User: The target is the tail collar domain from Rivihabitans pingtungensis: MEAFIGTIMPWAGNYVPQGWLACDGATYSFMQQSQFQALYAVIGNTYGGSSAAQTFAVPDLRGRVPMGAGNALRPGTVTTLSVGAGTTQLPALAVNYIICYNGLFPMRDD

The starting binder is a nanobody: EVQLQESGGGLVQAGGSLRLSCAASGSIRFIIAHGWYRQAPGKQREVVAVIFRDGETFYVDSVKGRFTISRDNAKNTVYLQMNSLKPEDTAVYYCNVLIFYRTPSYEWGKGTLVTVSS

This is the structural model for those sequences.
Amino acid sequence: MEAFIGTIMPWAGNYVPQGWLACDGATYSFMQQSQFQALYAVIGNTYGGSSAAQTFAVPDLRGRVPMGAGNALRPGTVTTLSVGAGTTQLPALAVNYIICYNGLFPMRDD
Amino acid sequence: EVQLQESGGGLVQAGGSLRLSCAASGSIRFIIAHGWYRQAPGKQREVVAVIFRDGETFYVDSVKGRFTISRDNAKNTVYLQMNSLKPEDTAVYYCNVLIFYRTPSYEWGKGTLVTVSS
Repeated sequence: MEAFIGTIMPWAGNYVPQGWLACDGATYSFMQQSQFQALYAVIGNTYGGSSAAQTFAVPDLRGRVPMGAGNALRPGTVTTLSVGAGTTQLPALAVNYIICYNGLFPMRDD
Repeated sequence: EVQLQESGGGLVQAGGSLRLSCAASGSIRFIIAHGWYRQAPGKQREVVAVIFRDGETFYVDSVKGRFTISRDNAKNTVYLQMNSLKPEDTAVYYCNVLIFYRTPSYEWGKGTLVTVSS
């Protein structure tokens, strides 16, 4: 029912659900659009925007495959994957991706 | 649930200073951000300053350099120091908190009037 703020998921619906944003790389003002302050607190500027401009960006997953981050590829890194030589192509199906801005807050327990 | 009590408003001459306080009580451990907002007569409420849990502070351009938001965690109180006040700063000032325990919600204070005379 409810997701943690910052959750990314594939979405096949015609409209982005209330409480979610398309992962289209858009920039938001956490000062002027206060509904996005919680998402900024979770993801910061990892995917773009600047705190000096009082903005942040959601991930841009259009035309991209999300992959696991780690020591070799930090969150927010845009990279390309080599698949075979020459003109090798992989079948793919485009679906929208969405990110939760209104849901459970991932509080750090201590 | 969090309760907020503003204080420190009043009448001041242009060029003067005021310090607003916002004391928070109740379930305060889930506060992620505190904000000050203002609403002048006939206008929409606008953001003035925000302080996030990690200490980052942000201001609307019209008050930058003149207003300072700060937090005293021991007193659970957020302050807005307003210097070099101008008549256009006249408004009811509201504090709020962004709190999470299941879903994000804002709790608002009742507001305190600041009048800056020319």

How does it sit on the target?

Expert: Every structure and outcome here is computed, not measured, and numbering runs sequentially along each chain. Binder Val47 in the framework and Val50, Phe52 and Phe58 in CDR2 cover a patch around target Phe30, Met31 and Tyr40. Binder Leu98 and Tyr106 in CDR3 meet the helix carrying target Gln37, while binder Ile32 in CDR1 and Phe100 in CDR3 rest against target Phe105.

User: Is L98I a downgrade from this starting parent?

Expert: No, it is a predicted upgrade and becomes the parent. Leucine touches target Gln37 and Ala38, whereas isoleucine keeps only Gln37. Binder Pro104 and Tyr106 also lose contacts, so the contacts don't explain the gain.

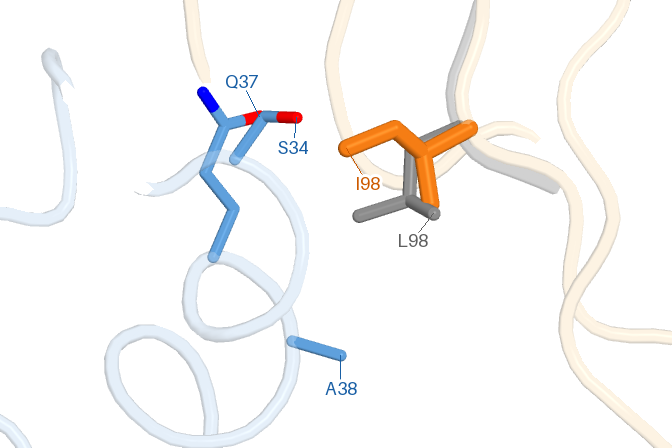
L98I near target Ser34, Gln37 and Ala38, with the old side chain gray, the new one orange and target residues blue. In every panel, a dashed line is a polar contact in that particular model; only those that persist from model to model count as bonds in the text.

User: Does P104L weaken or strengthen the grip?

Expert: It greatly strengthens the predicted grip and is carried forward. In this parent, the CDR3 proline touches only target Asn102. Leucine adds target Ile5 and Ala38, plausibly filling a hydrophobic recess. Binder Phe100 leaves those two for target Leu104, and binder Phe30 gains target Phe105 and Met107.

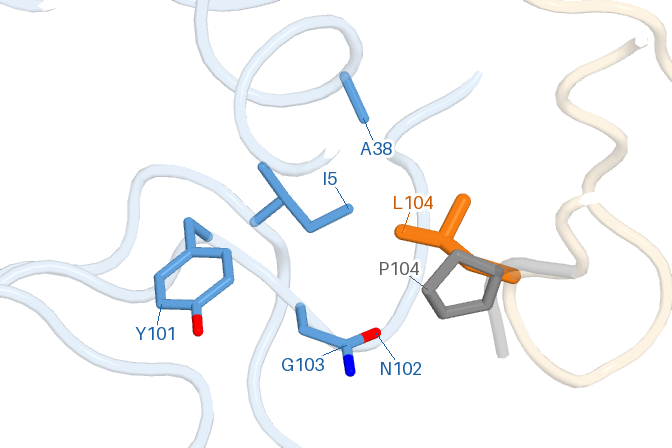
P104L with target Ile5, Ala38 and Asn102.

User: Is Y106T better, worse or a tie?

Expert: Far worse in the prediction. The tyrosine lies against target Gln35, and with threonine no reliable binding arrangement emerges. Shorter reach or branching beside the backbone could be responsible.

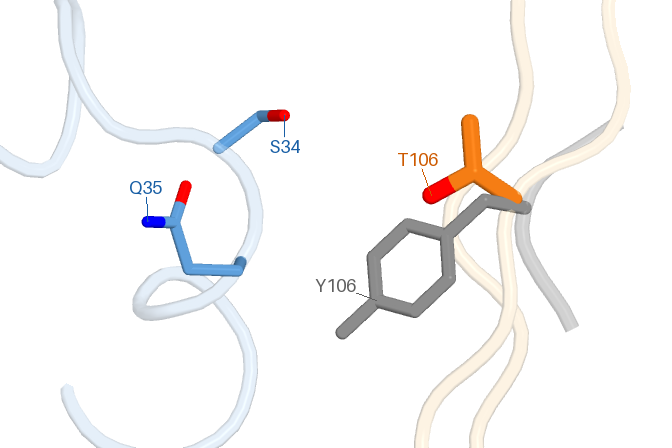
Y106T laid onto the parent's pose, near target Ser34 and Gln35.

User: I only have budget for improvements. Does F58V qualify?

Expert: It doesn't; predicted binding falls sharply. The phenylalanine spans target Phe30, Met31, Ser51 and Gln54. Valine is hydrophobic but probably too small to cover that surface, and the complex becomes uncertain.

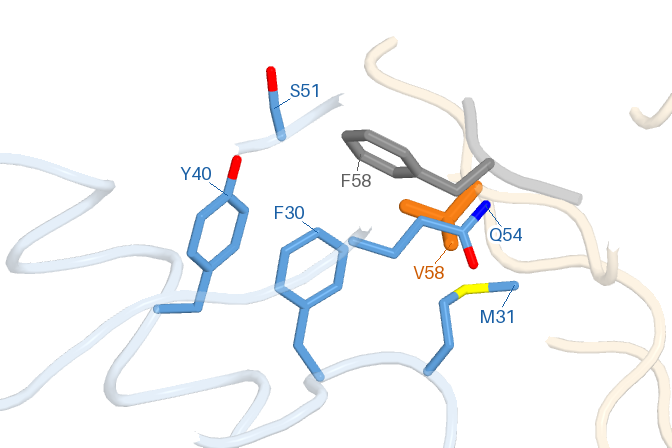
F58V laid onto the parent's pose, near target Phe30, Met31, Ser51 and Gln54.

User: How would affinity compare with only Y59I changed?

Expert: Expected affinity is much lower, with no dependable pose. Binder Tyr59 hydrogen-bonds to target Gln54 through its backbone. Isoleucine could do that too, so the cause may be indirect, such as poorer support for CDR2.

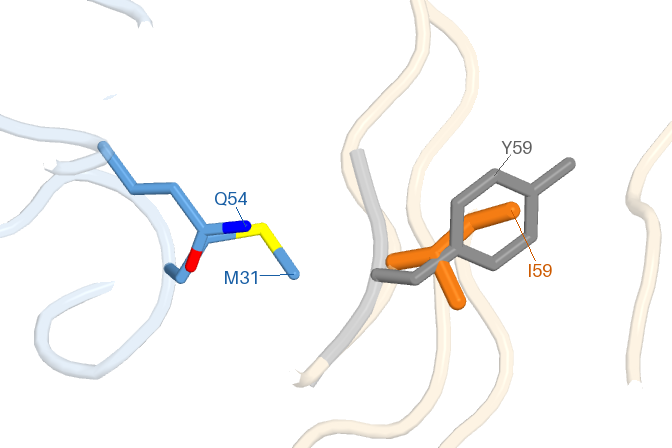
Y59I laid onto the parent's pose, near target Met31 and Gln54.

User: What happens to binding with I99R?

Expert: Predicted binding stays level, so the parent stands. Neither side chain at this CDR3 position keeps a contact with the target, which may be why a new charge matters so little.

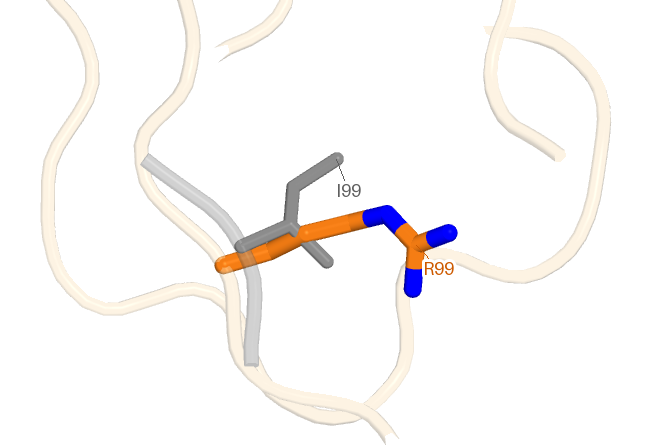
I99R, with no target residue close enough to draw.

User: Should H34K count as a downgrade?

Expert: Yes, a large predicted one. This CDR1 histidine has no lasting target contact, yet lysine leaves the binder without a convincing placement. The contacts don't explain it; the histidine may help shape the binder itself.

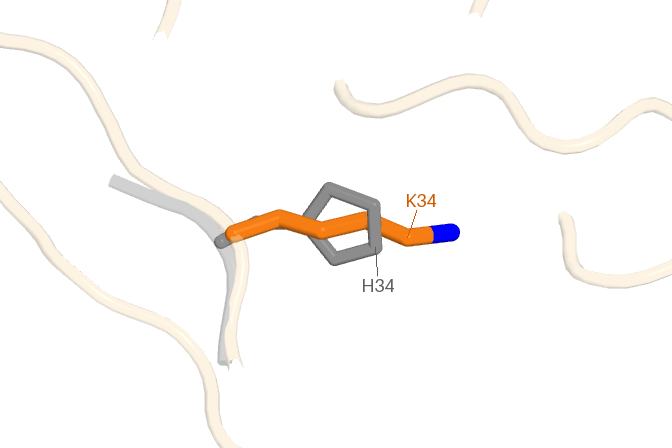
H34K laid onto the parent's pose, with no target residue close enough to draw.

User: Do V50Y and F100L together loosen or tighten the hold?

Expert: They loosen the modelled hold severely, leaving the pose uncertain. Binder Val50 sits against target Met31, where tyrosine may crowd. Binder Phe100 covers target Leu104, Phe105 and Met107, where leucine offers less surface. Either could be at fault.

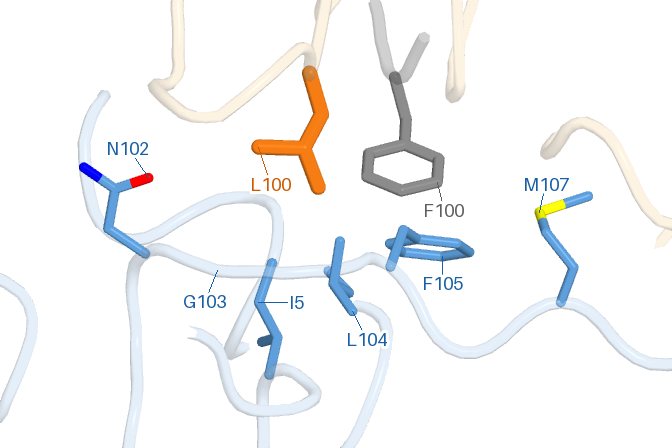
F100L with target Leu104, Phe105 and Met107.

User: How would you tag I31V with R53Y: better, worse or tie?

Expert: A predicted tie, so neither is kept at this step. Binder position 31 has no consistent target contact either way. Arg53 in CDR2 has none either, and its replacement only grazes target Ala41.

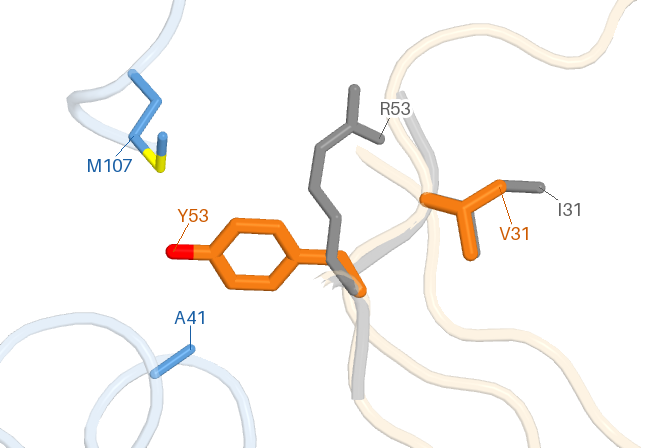
I31V and R53Y with target Ala41 and Met107.

User: Does E56L with F58V earn a place in my budget?

Expert: No, predicted binding drops steeply and no pose is trustworthy. Binder Glu56 only brushes target Tyr40 and Ser51. Since F58V alone does comparable damage, this says little about the leucine.

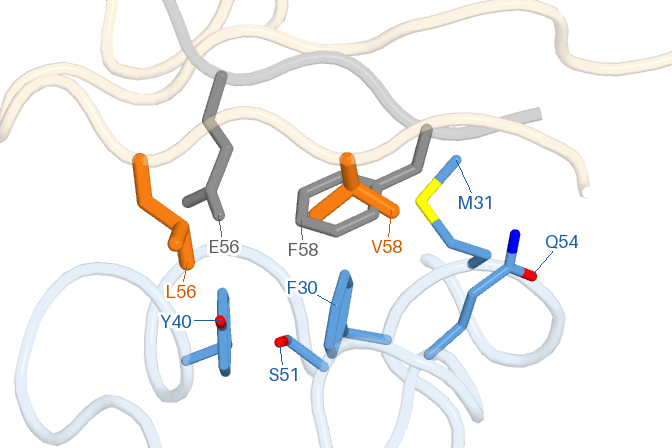
E56L and F58V with target Phe30, Met31, Tyr40 and Ser51.

User: Imagine the parent with just I32M. How does its affinity compare?

Expert: It is predicted to be far lower. The isoleucine nestles against target Ala38 and Phe105, while methionine yields no clear complex. Both are hydrophobic, so the compact, branched shape seems to matter.

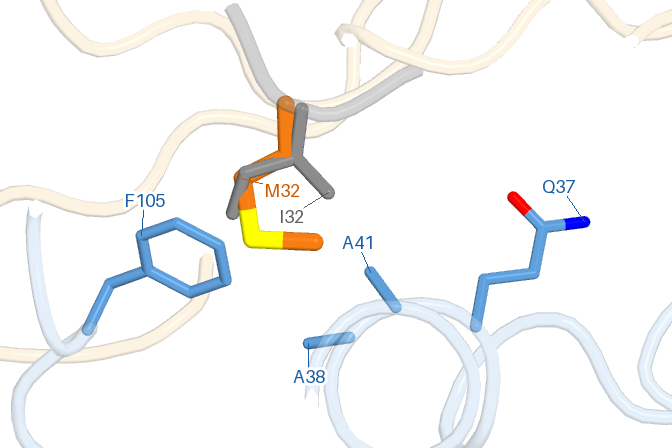
I32M with target Gln37, Ala38 and Phe105.

User: What does F58N do to binding?

Expert: Predicted binding deteriorates badly, again without a reliable pose. Small, polar asparagine fares like valine, suggesting that the patch around target Phe30 and Met31 favors a broad ring.

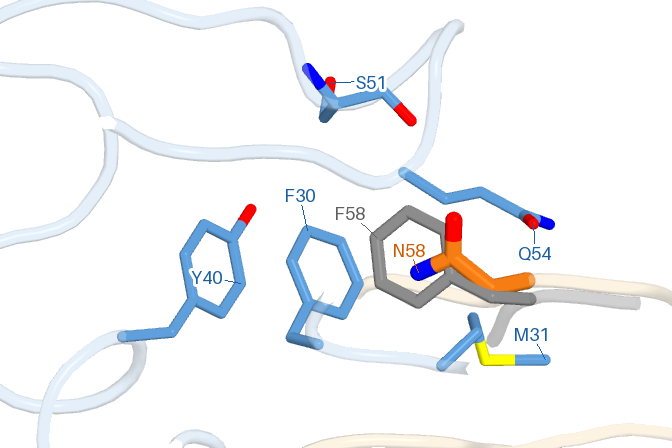
F58N with target Phe30, Met31, Ser51 and Gln54.

User: Is F100N a downgrade from the parent?

Expert: Yes, a predicted downgrade. Asparagine still touches target Leu104 and Phe105 and hydrogen-bonds to the latter's backbone, while binder Thr103 gains a bond to target Asn102. But position 100 loses target Met107, and binder Phe30 loses target Phe105 and Met107. The new bonds apparently cannot repay the lost hydrophobic packing.

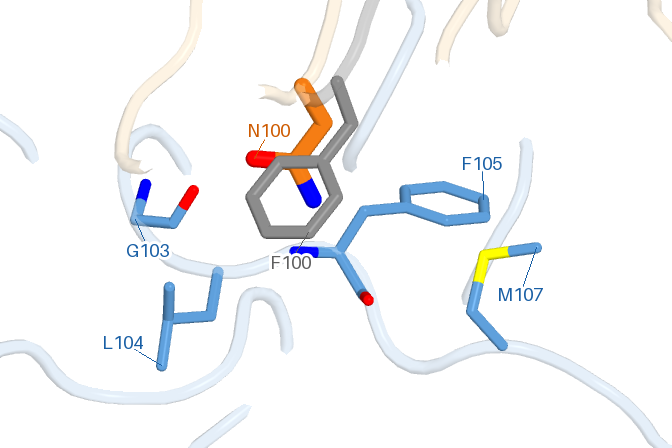
F100N with target Leu104, Phe105 and Met107.

User: Do A33V and R53Y together weaken or strengthen the grip?

Expert: They strengthen it in the model, and the pair enters the parent. Binder Ala33 only skims target Gln37, whereas valine settles against it. Binder Tyr53 lightly touches target Ala41, Phe105 and Arg108, and binder Phe52 gains Ala41, though binder Phe100 loses target Met107. The earlier tie involving R53Y hints that valine matters, but neither substitution is isolated.

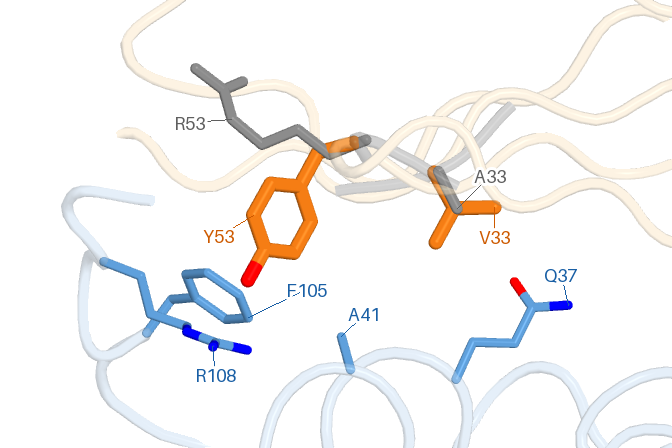
A33V and R53Y with target Gln37, Ala41, Phe105 and Arg108.

User: Better, worse or tie for I31V with I98L?

Expert: The prediction is a tie, and the parent stays. Binder position 31 remains out of contact, while position 98 trades target Gln37 for Ala38. Binder Tyr106 shifts from target Gln35 to Ser34, and binder Phe100 regains target Met107. These exchanges seem to balance.

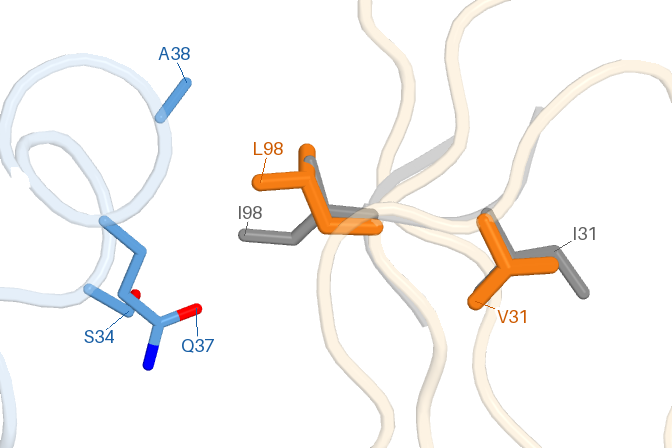
I31V and I98L with target Ser34, Gln37 and Ala38.

User: Does L104F qualify as an improvement worth paying for?

Expert: It doesn't; computed binding goes down a long way. Phenylalanine keeps target Asn102 but exchanges target Ile5 for Ala38. Leucine's advantage over both proline and phenylalanine may lie in fitting against Ile5.

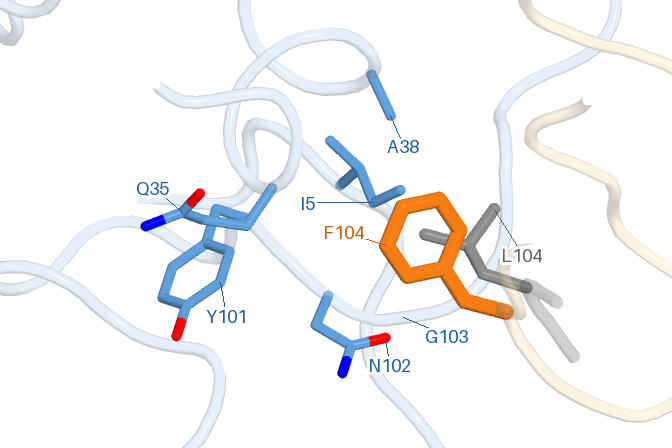
L104F with target Ile5, Ala38 and Asn102.

User: How would a version with I32S and Y53F compare?

Expert: Its predicted affinity is lower. Serine gives up the isoleucine's contacts with target Ala38 and Phe105, and binder Phe100 loses target Leu104. Binder Phe53 rests on target Ala41 but lacks the tyrosine's light touches on Phe105 and Arg108. Serine is the likelier cause, though that is an inference.

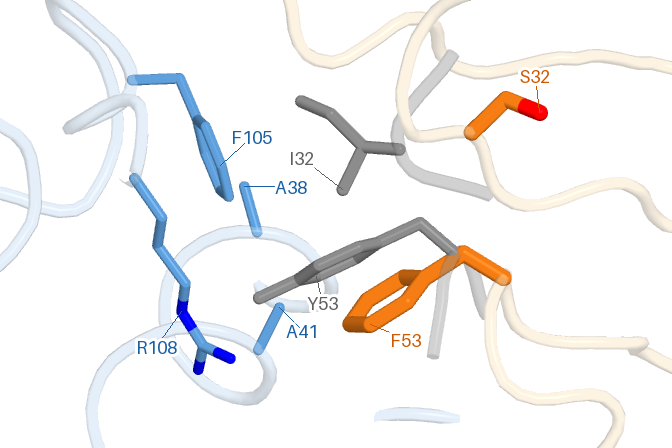
I32S and Y53F with target Ala38, Ala41, Phe105 and Arg108.

User: What happens when the binder carries F58Y and Y106N?

Expert: Binding is expected to stay level, so neither is adopted. Binder Tyr58 keeps target Phe30, Met31 and Ser51, loses Gln54 and hydrogen-bonds to target Tyr40, consistent with a ring suiting this spot. Binder Asn106 gives up target Gln35 and just brushes Ser34. Tyrosine is thus dispensable at 106 in this combination, although gains and losses may cancel.

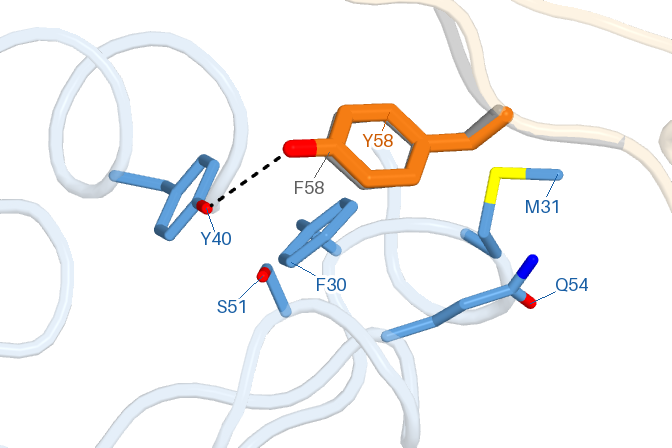
F58Y with target Phe30, Met31, Tyr40 and Ser51.

User: Is I98L alone a downgrade?

Expert: No, it is predicted to be a lateral move, and isoleucine stays. Leucine swaps target Gln37 for Ala38, while binder Tyr106 leaves target Gln35 and hydrogen-bonds to Gln37 and the Ser34 backbone. Isoleucine's earlier advantage seems to depend on its surroundings.

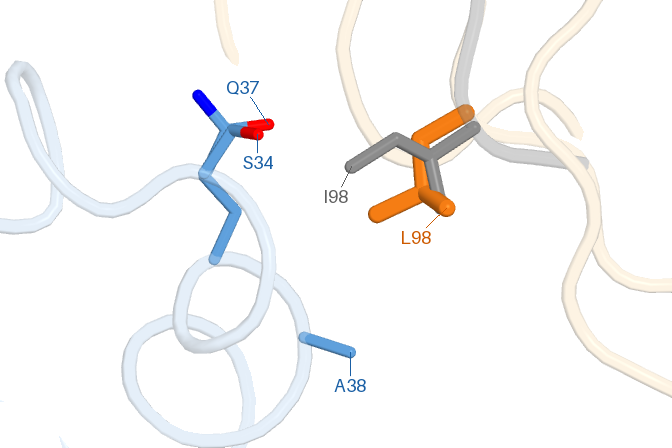
I98L with target Ser34, Gln37 and Ala38.

User: Which design comes out best overall?

Expert: The one carrying A33V, R53Y, L98I and P104L, which is predicted to bind far better than the start, with a confidently modelled interface.

Its sequence is: EVQLQESGGGLVQAGGSLRLSCAASGSIRFIIVHGWYRQAPGKQREVVAVIFYDGETFYVDSVKGRFTISRDNAKNTVYLQMNSLKPEDTAVYYCNVIIFYRTLSYEWGKGTLVTVSS

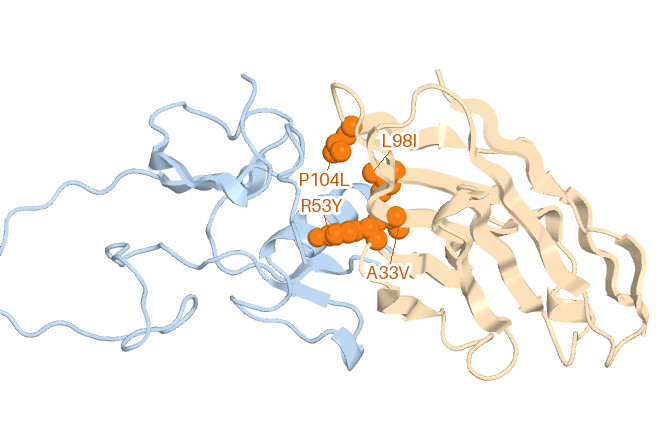
The final complex, with the target pale blue, the binder pale orange and the side chains that differ from the start as orange spheres.

User: What does this target want from a binder?

Expert: The predictions favor closely fitted, mostly hydrophobic side chains. Around target Phe30 and Met31, they favor an aromatic ring at binder position 58, alongside the retained Val47, Val50 and Phe52. At target Phe105, they favor binder Ile32 and Phe100, joined by binder Phe30. Against target Ile5, they favor leucine at 104, the largest single gain. Along the target's Gln37 helix, they favor Val33, introduced together with Tyr53, and either isoleucine or leucine at 98.

They disfavor small side chains at binder position 58, proline or phenylalanine at 104, methionine at 32, asparagine at 100 and threonine at 106. Binder positions 31 and 99 tolerate the substitutions tried, but His34 and Tyr59 are best left alone, even though their side chains show no steady contact with the target.